The target is a DUF4286 family protein from Chloroflexota, possibly one domain of it, and the binder is a nanobody of 116 residues.

Target sequence: MAKYYYFAFSDCNDLDREEEYNDWYANTHIPDMLETPGMIRATRWESADSEDKTVRKYLALYEFETDDLEDFNQKVAVVGKSTMDRGRFSDLPIFDPGNVPRIYKQIMPAKEADTDKQKEWLERM

Starting nanobody: QVQLQESGGGLVQAGGSLRLSCVASGRISDNYYTVWFRQAPGKERKFVAAINVEGTGYAESVKGRFTISRDNAKNTVHLQMNSLKPEDTAVYYCHSVNFWGSSSYWGKGTQVTVSS

Predicted structure:
Amino acid sequence: MAKYYYFAFSDCNDLDREEEYNDWYANTHIPDMLETPGMIRATRWESADSEDKTVRKYLALYEFETDDLEDFNQKVAVVGKSTMDRGRFSDLPIFDPGNVPRIYKQIMPAKEADTDKQKEWLERM
Amino acid sequence: QVQLQESGGGLVQAGGSLRLSCVASGRISDNYYTVWFRQAPGKERKFVAAINVEGTGYAESVKGRFTISRDNAKNTVHLQMNSLKPEDTAVYYCHSVNFWGSSSYWGKGTQVTVSS
């Protein structure tokens, strides 16, 4: 089993409906995706950068495990069938077109911060 | 780079039929949905039908009347619309989006008008 992140960048195409977009993403789209076997967790993030950026405003970050990416993508498609049956699509997201790489394999274990060292720095500041 | 183009819209009497087509200018990966949305004047766009490699899905308002299908050899998705009603009058948009909801393409739309 290897652990992966999937990065899904987006904007909302209607500023008057941005609350609706974020609600759909958090309460419909992400929960549906999390039904996929091998999914671990997902979070949503808003860019902290200036509004003049050329990057997307929002990020959905998915964490999953699999020993076969092709098999995992097939499982995502099976879960997507249920989404189609229920009509749970939104017209609000703007996503990047094409084949931008979005899957990253974990190549090191999580390394924890040294909070004692951080405390020492704060006392010096 | 990939563009979608809808065709097959027009004016039709209530009870009639139309067949919409959505043609991609290049190959779209098998891990994309193709989704039809429609937008009536002064209304938000609404889901109509979707297809991927695993199957199809429909909005409740069109089940039994509309059929979505795929011709992979021609990079084309069709929407067969039967028993049309005046409330089906809208601009119909073709949209392709990957399974993750992270990459997509939009068509420019085709007008469908159903008269009583």

The site combines helix residues such as Trp24, His29, Val76 and Met84, strand residues such as Tyr6 and Tyr62, and loop residues such as Phe89 and Phe95. Numbering is sequential along each chain and follows no antibody scheme. All structures and binding outcomes here are predictions from a modelled interface, not measurements. Each variant is built on the best design so far and compared with it.

What happens with tyrosine in place of the binder's Val35, in CDR1?

The variant ranks far worse and is dropped. Valine rests against the target's Phe89, whereas with tyrosine the model finds no reliable way to dock the binder. The ring may be too large for this spot.

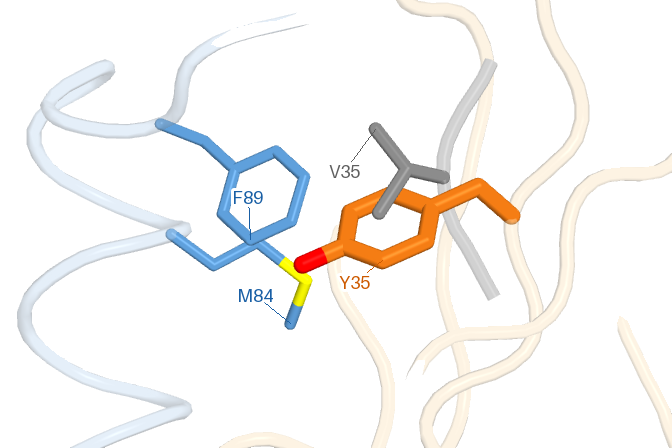
Tyrosine in place of Val35 near the target's Met84 and Phe89, with the old side chain gray, the new one orange and target residues blue. Throughout, dashed lines are the polar contacts of just the one model drawn; some don't hold up in repeat predictions, and the text doesn't count them.

How does methionine fare in place of Gly101, in CDR3?

It is predicted to bind more tightly, and this becomes the best design so far. Glycine only grazes the target, while methionine lies against the target's Trp24, His29, Phe89 and Phe95. Its flexible, nonpolar chain probably fills space among these rings.

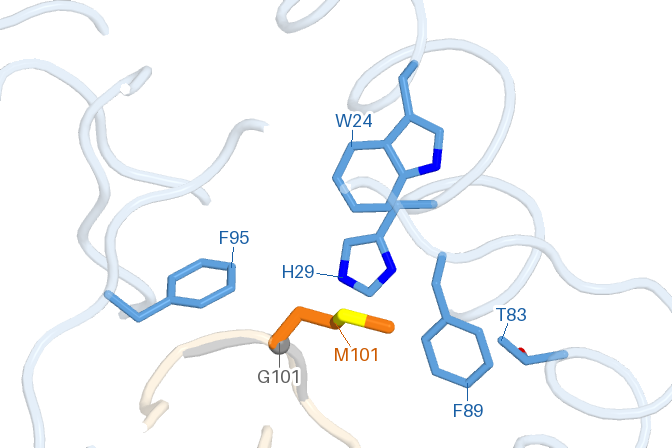
Methionine in place of Gly101, with the target's Trp24, His29, Thr83, Phe89 and Phe95.

What about lysine in place of the binder's Phe99, also in CDR3?

The modelled interaction gets weaker, so phenylalanine stays. The ring covers the target's Val76 and Ala77, but lysine keeps only Ala77, and a backbone hydrogen bond from the binder's Thr56 to the target's Lys81 disappears. A charged chain seems a poor match for this nonpolar helix surface.

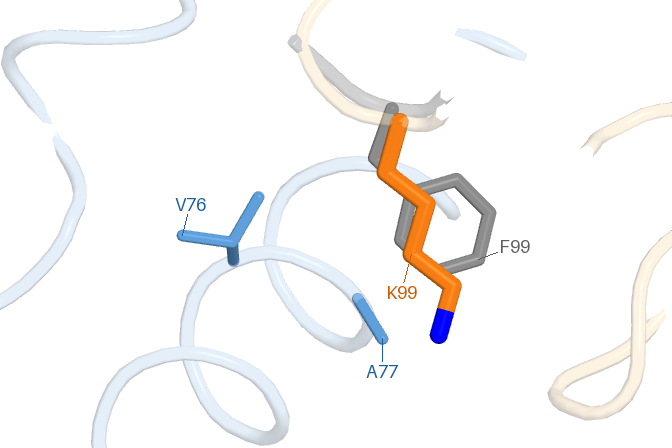
Lysine in place of Phe99, with the target's Val76 and Ala77.

And valine in place of Glu54, in CDR2, together with tyrosine in place of Phe99?

This variant is expected to be a much stronger binder, and both swaps are carried forward. Glutamate sits against the target's Ala77 and Val78; valine touches Ala77 without bringing a charge to that nonpolar surface. Tyrosine keeps the ring contacts with the target's Val76 and Ala77. The binder's Asn52 also gains a hydrogen bond to the backbone of Ala77. Removing the charge may help, but the credit cannot be divided between the swaps.

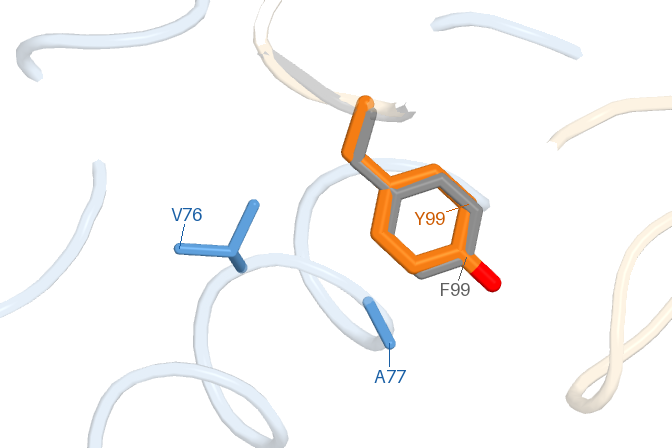
Tyrosine in place of Phe99, with the target's Val76 and Ala77.

What comes of aspartate in place of both Asn31, in CDR1, and Ser103, in CDR3?

The calculation favors the pair, and both are kept. Asn31 only brushes the target's Asn73, and Asp31 has no lasting contact. The binder's Asp103, like the serine before it, hydrogen bonds to the backbone of the target's Gly98. These contacts do not explain the gain.

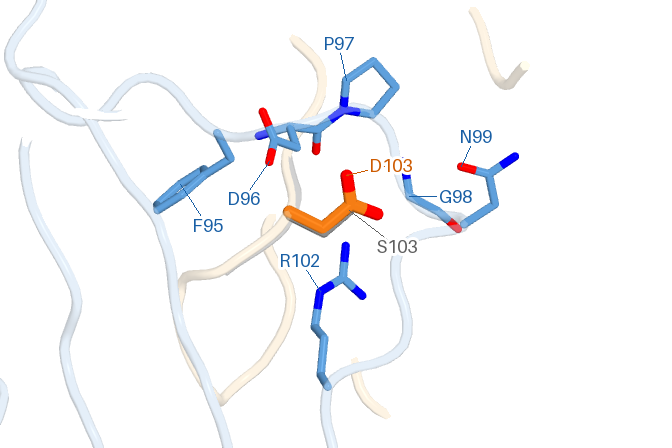
Aspartate in place of Ser103, with the target's Phe95 through Asn99 and Arg102.

How does the design respond to methionine in place of its new Asp103?

It is predicted to bind more weakly, and aspartate stays. Methionine gives up the hydrogen bond to the target's Gly98 and merely skims that loop. The binder's Ser102 also loses a backbone hydrogen bond to the target's Arg102. Despite some new contacts from neighboring residues, exposed backbone here appears to suit a polar partner.

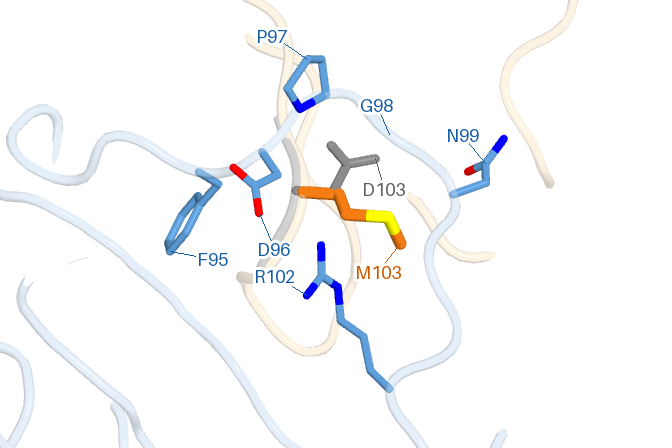
Methionine in place of Asp103, with the target's Phe95 through Asn99 and Arg102.

What does serine do in place of Gly55, in CDR2?

The variant ranks worse and is set aside. Glycine hardly meets the target, while serine touches and hydrogen bonds to the target's Lys81. However, the binder's Val54, by now also touching the target's Val78, loses that contact. The loop may need glycine's backbone freedom more than an extra hydrogen bond.

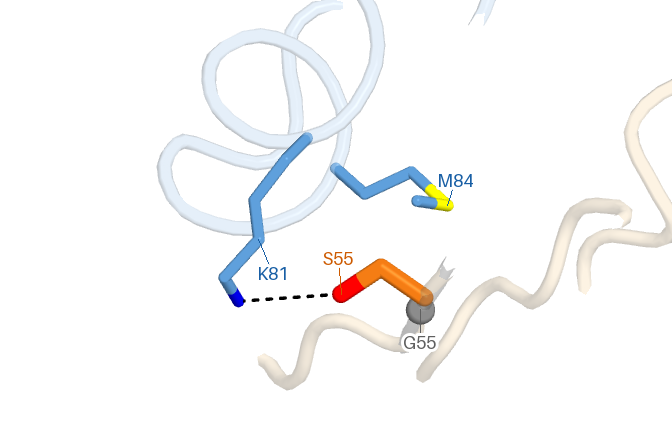
Serine in place of Gly55, with the target's Lys81 and Met84.

What if tyrosine in place of Val35 is combined with isoleucine in place of Trp100, in CDR3?

The modelled interaction gets far weaker, and neither swap is kept. The binder shifts, and its Tyr35 fails to hold valine's contact with the target's Phe89. Tryptophan reaches the target's Tyr6, Met33, Met39, Tyr62, Phe64 and Phe72; of these, the smaller isoleucine keeps Tyr6 and Tyr62, and it adds Val76. Since Tyr35 alone already ranks far worse, the cost of isoleucine is unclear.

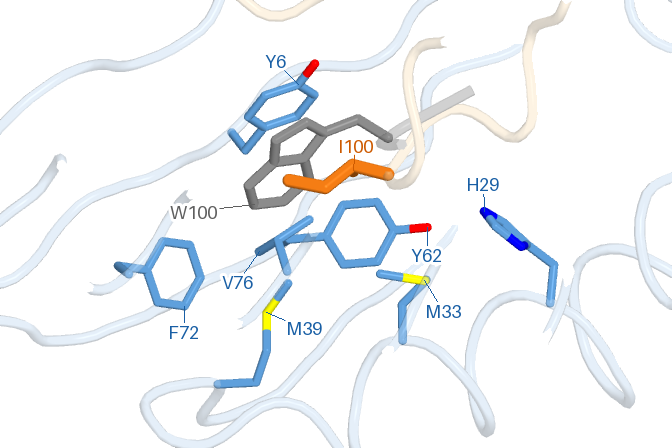
Isoleucine in place of Trp100, with the target's Tyr6, His29, Met33, Met39, Tyr62, Phe72 and Val76.

How about methionine in place of Tyr58, in CDR2?

Predicted binding is about the same, and tyrosine remains. Both side chains only graze the target's Met84 and Asp85, which suggests this position has little to do at the interface.

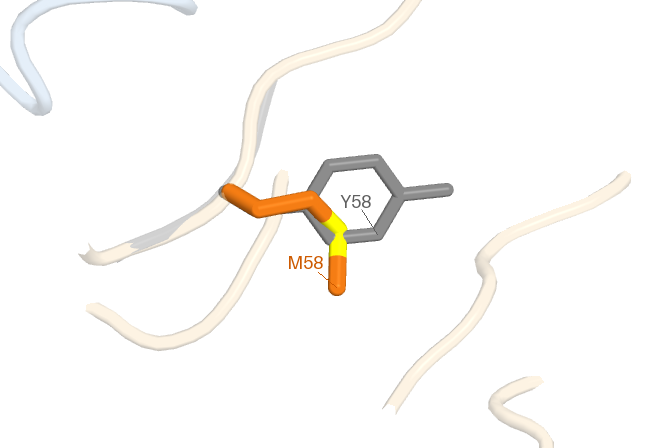
Methionine in place of Tyr58, with no target residue close enough to be drawn.

What follows from tryptophan in place of Ser102 and leucine in place of Ser104, both in CDR3?

The calculation strongly disfavors this variant, so both serines stay. The binder's Ser102 hydrogen bonds to the target's Tyr6 and Arg102; tryptophan touches them without those bonds. Leucine loses Ser104's contact with the target's Phe95. Hydrogen bonds from the binder's Asn98 and Trp100 go as well, so the added bulk probably displaces the loop, though either swap could be responsible.

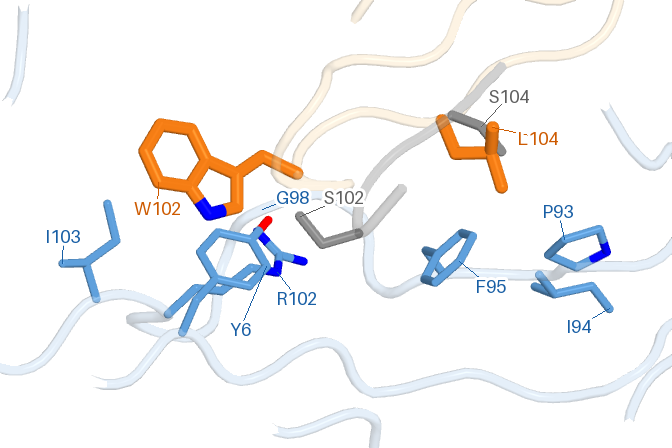
Tryptophan in place of Ser102 and leucine in place of Ser104, with the old binder laid onto the new pose near the target's Tyr6, Phe95 and Arg102.

Where do aspartate in place of the binder's Tyr99 and serine in place of its Asp103 lead?

They give what is expected to be a much weaker binder, and both are discarded. Ser103 still hydrogen bonds to the target, through the backbone of Asp96, Pro97 and Gly98. The binder's Asp99 keeps the target's Ala77 but loses Val76, just as lysine does. Replacing a ring with a charge is the likelier cause, although the swaps are not separated here.

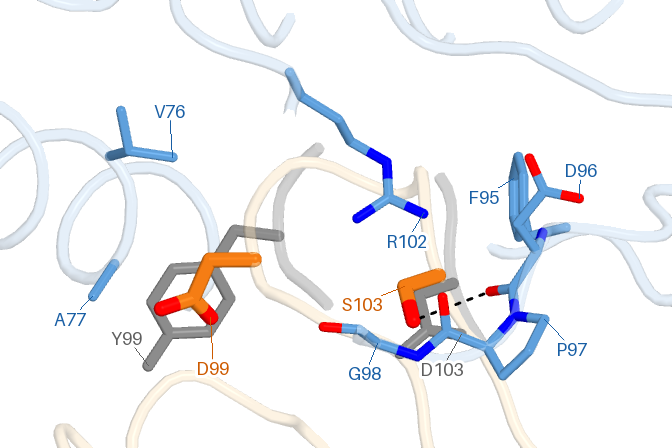
Aspartate in place of Tyr99 and serine in place of Asp103, with the target's Val76, Ala77, Phe95 through Gly98 and Arg102.

What is the effect of tyrosine in place of Asn52, in CDR2?

The variant ranks far worse and is not kept. Asparagine hydrogen bonds to the backbone of the target's Ala77 and leans on Met84. With tyrosine, no trustworthy bound arrangement emerges, perhaps because the ring cannot fit so close to the helix.

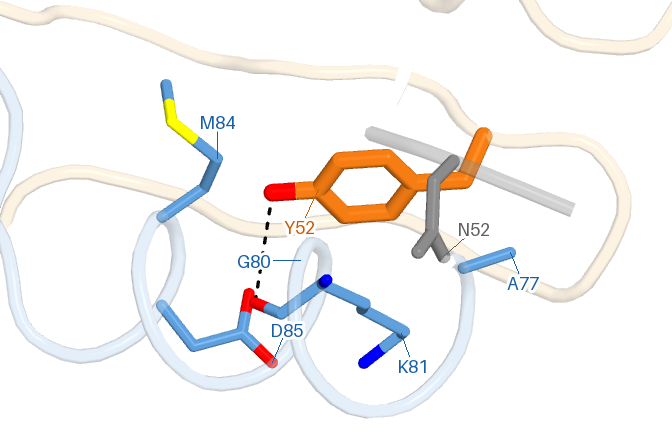
Tyrosine in place of Asn52, with the target's Ala77, Gly80, Lys81, Met84 and Asp85.

What about phenylalanine in place of the binder's Met101?

It ranks about level, and methionine is retained. Both meet the target's Trp24, His29 and Phe89, so either large nonpolar side chain seems able to fill the space. Hydrogen bonds from the binder's Asn98 and Trp100 are lost, with no clear net cost.

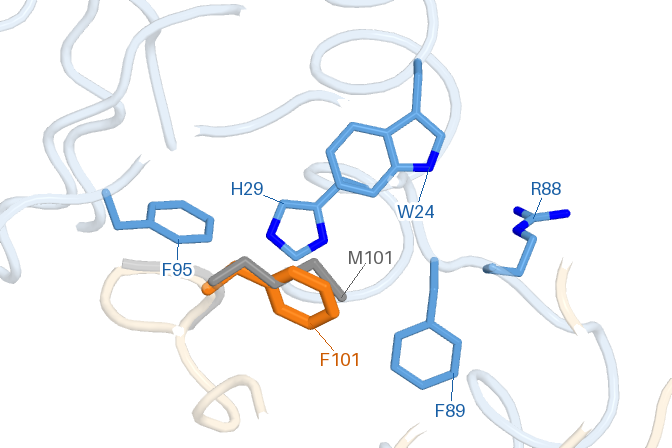
Phenylalanine in place of Met101, with the target's Trp24, His29, Arg88, Phe89 and Phe95.

How does asparagine fare in place of Tyr33, in CDR1?

It is predicted to bind much more weakly, so tyrosine stays. The ring spans the target's Gly80, Thr83, Met84 and Phe89, whereas asparagine scarcely reaches Phe89. The binder's Asn52 also loses its hydrogen bond to the target's Ala77. A short polar side chain apparently cannot replace that broad cover.

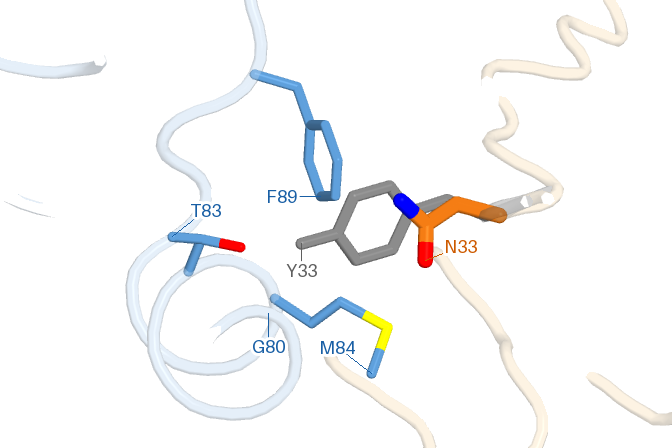
Asparagine in place of Tyr33, with the target's Gly80, Thr83, Met84 and Phe89.

And glycine in place of the binder's Ser104?

The modelled interaction gets stronger, making this the best design so far. Serine rests on the target's Phe95; glycine hardly touches it, but the binder's Val97 now does. The binder's Phe37 meanwhile loses the target's Phe89. Removing the side chain may let CDR3 settle more comfortably, though the contacts explain little of the gain.

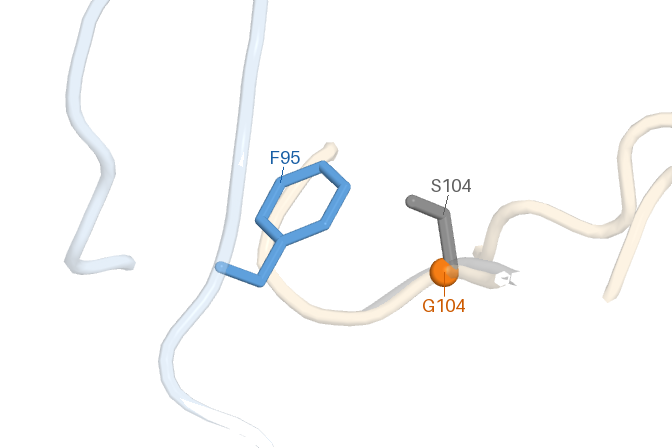
Glycine in place of Ser104, with the target's Phe95.

What happens with glycine back in place of the binder's Met101?

The calculation disfavors it, and methionine stays. The snug contacts with the target's Trp24, His29 and Phe89 give way to glancing ones. This agrees with the earlier swaps here: the position seems to need enough bulk to reach those rings.

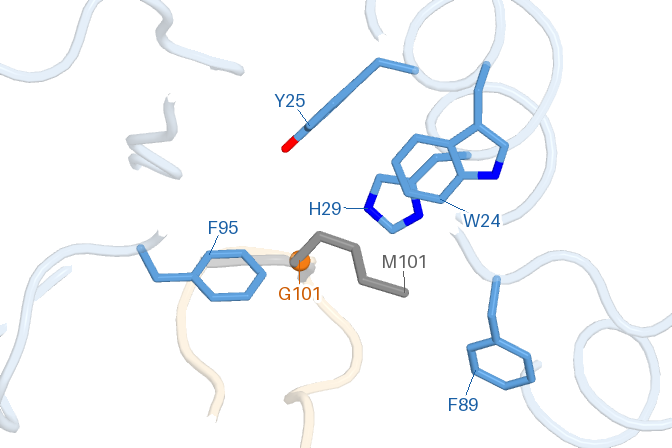
Glycine in place of Met101, with the target's Trp24, Tyr25, His29, Phe89 and Phe95.

What results from isoleucine in place of the binder's Trp100 and leucine in place of its Ser102?

The variant is expected to be a far weaker binder and is dropped. Isoleucine touches the target's Tyr6, Met39 and Val76, but loses Met33, Tyr62, Phe64, Phe72 and the backbone hydrogen bond to His29. Leucine gives up serine's hydrogen bond to the target's Tyr6 and lies against Tyr25 and His29 instead. An underfilled pocket and a displaced loop could both contribute.

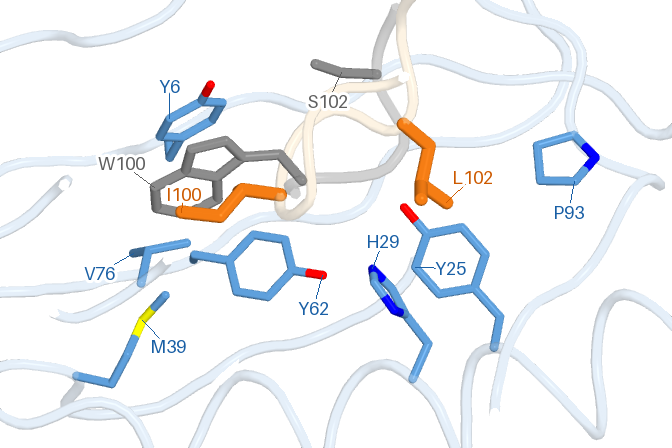
Isoleucine in place of Trp100 and leucine in place of Ser102, with target residues including Tyr6, Tyr25, His29, Met39, Tyr62 and Val76.

Which design comes out best overall?

It is the one carrying Asp31, Val54, Tyr99, Met101, Asp103 and Gly104. It ranks far better than the starting nanobody, and its interface is predicted with confidence.

Final nanobody: QVQLQESGGGLVQAGGSLRLSCVASGRISDDYYTVWFRQAPGKERKFVAAINVVGTGYAESVKGRFTISRDNAKNTVHLQMNSLKPEDTAVYYCHSVNYWMSDGYWGKGTQVTVSS

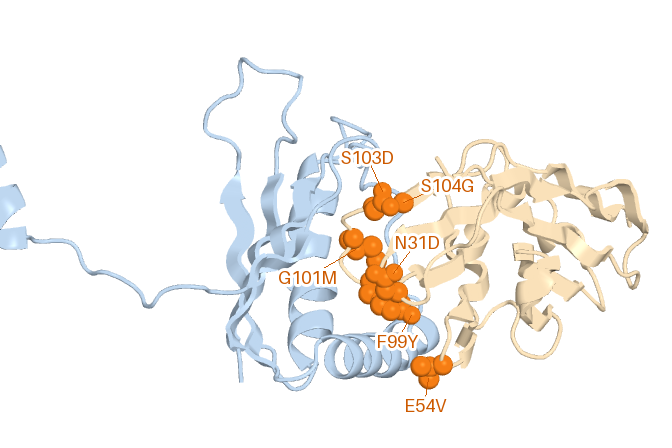
The whole final complex, with the target pale blue, the binder pale orange and the side chains that differ from the start as orange spheres.

So what does this target want from a binder?

The predictions favor a CDR3 that covers its nonpolar surfaces: a ring at binder position 99 over the target's Val76 and Ala77, and methionine or phenylalanine at 101 against the target's Trp24, His29 and Phe89. The binder's Trp100 fills an aromatic and methionine-lined pocket, and its Ser102 hydrogen bonds to the target's Tyr6. Both look worth keeping, though each is only replaced alongside another swap. Binder position 103 does best with a polar group, and 104 with glycine.

Elsewhere on the binder, the predictions favor the broad ring of Tyr33 and compact Val35 against the target's Phe89, with Asn52, Gly55 and, tentatively, nonpolar Val54 along the helix. The untested framework residues Phe37, Glu44, Arg45, Phe47 and Trp106 complete the contact with the target's loops. The calculations argue against tyrosine at binder positions 35 and 52, a charge at 99, loss of bulk at 33 or 101, and probably large side chains at 102 to 104.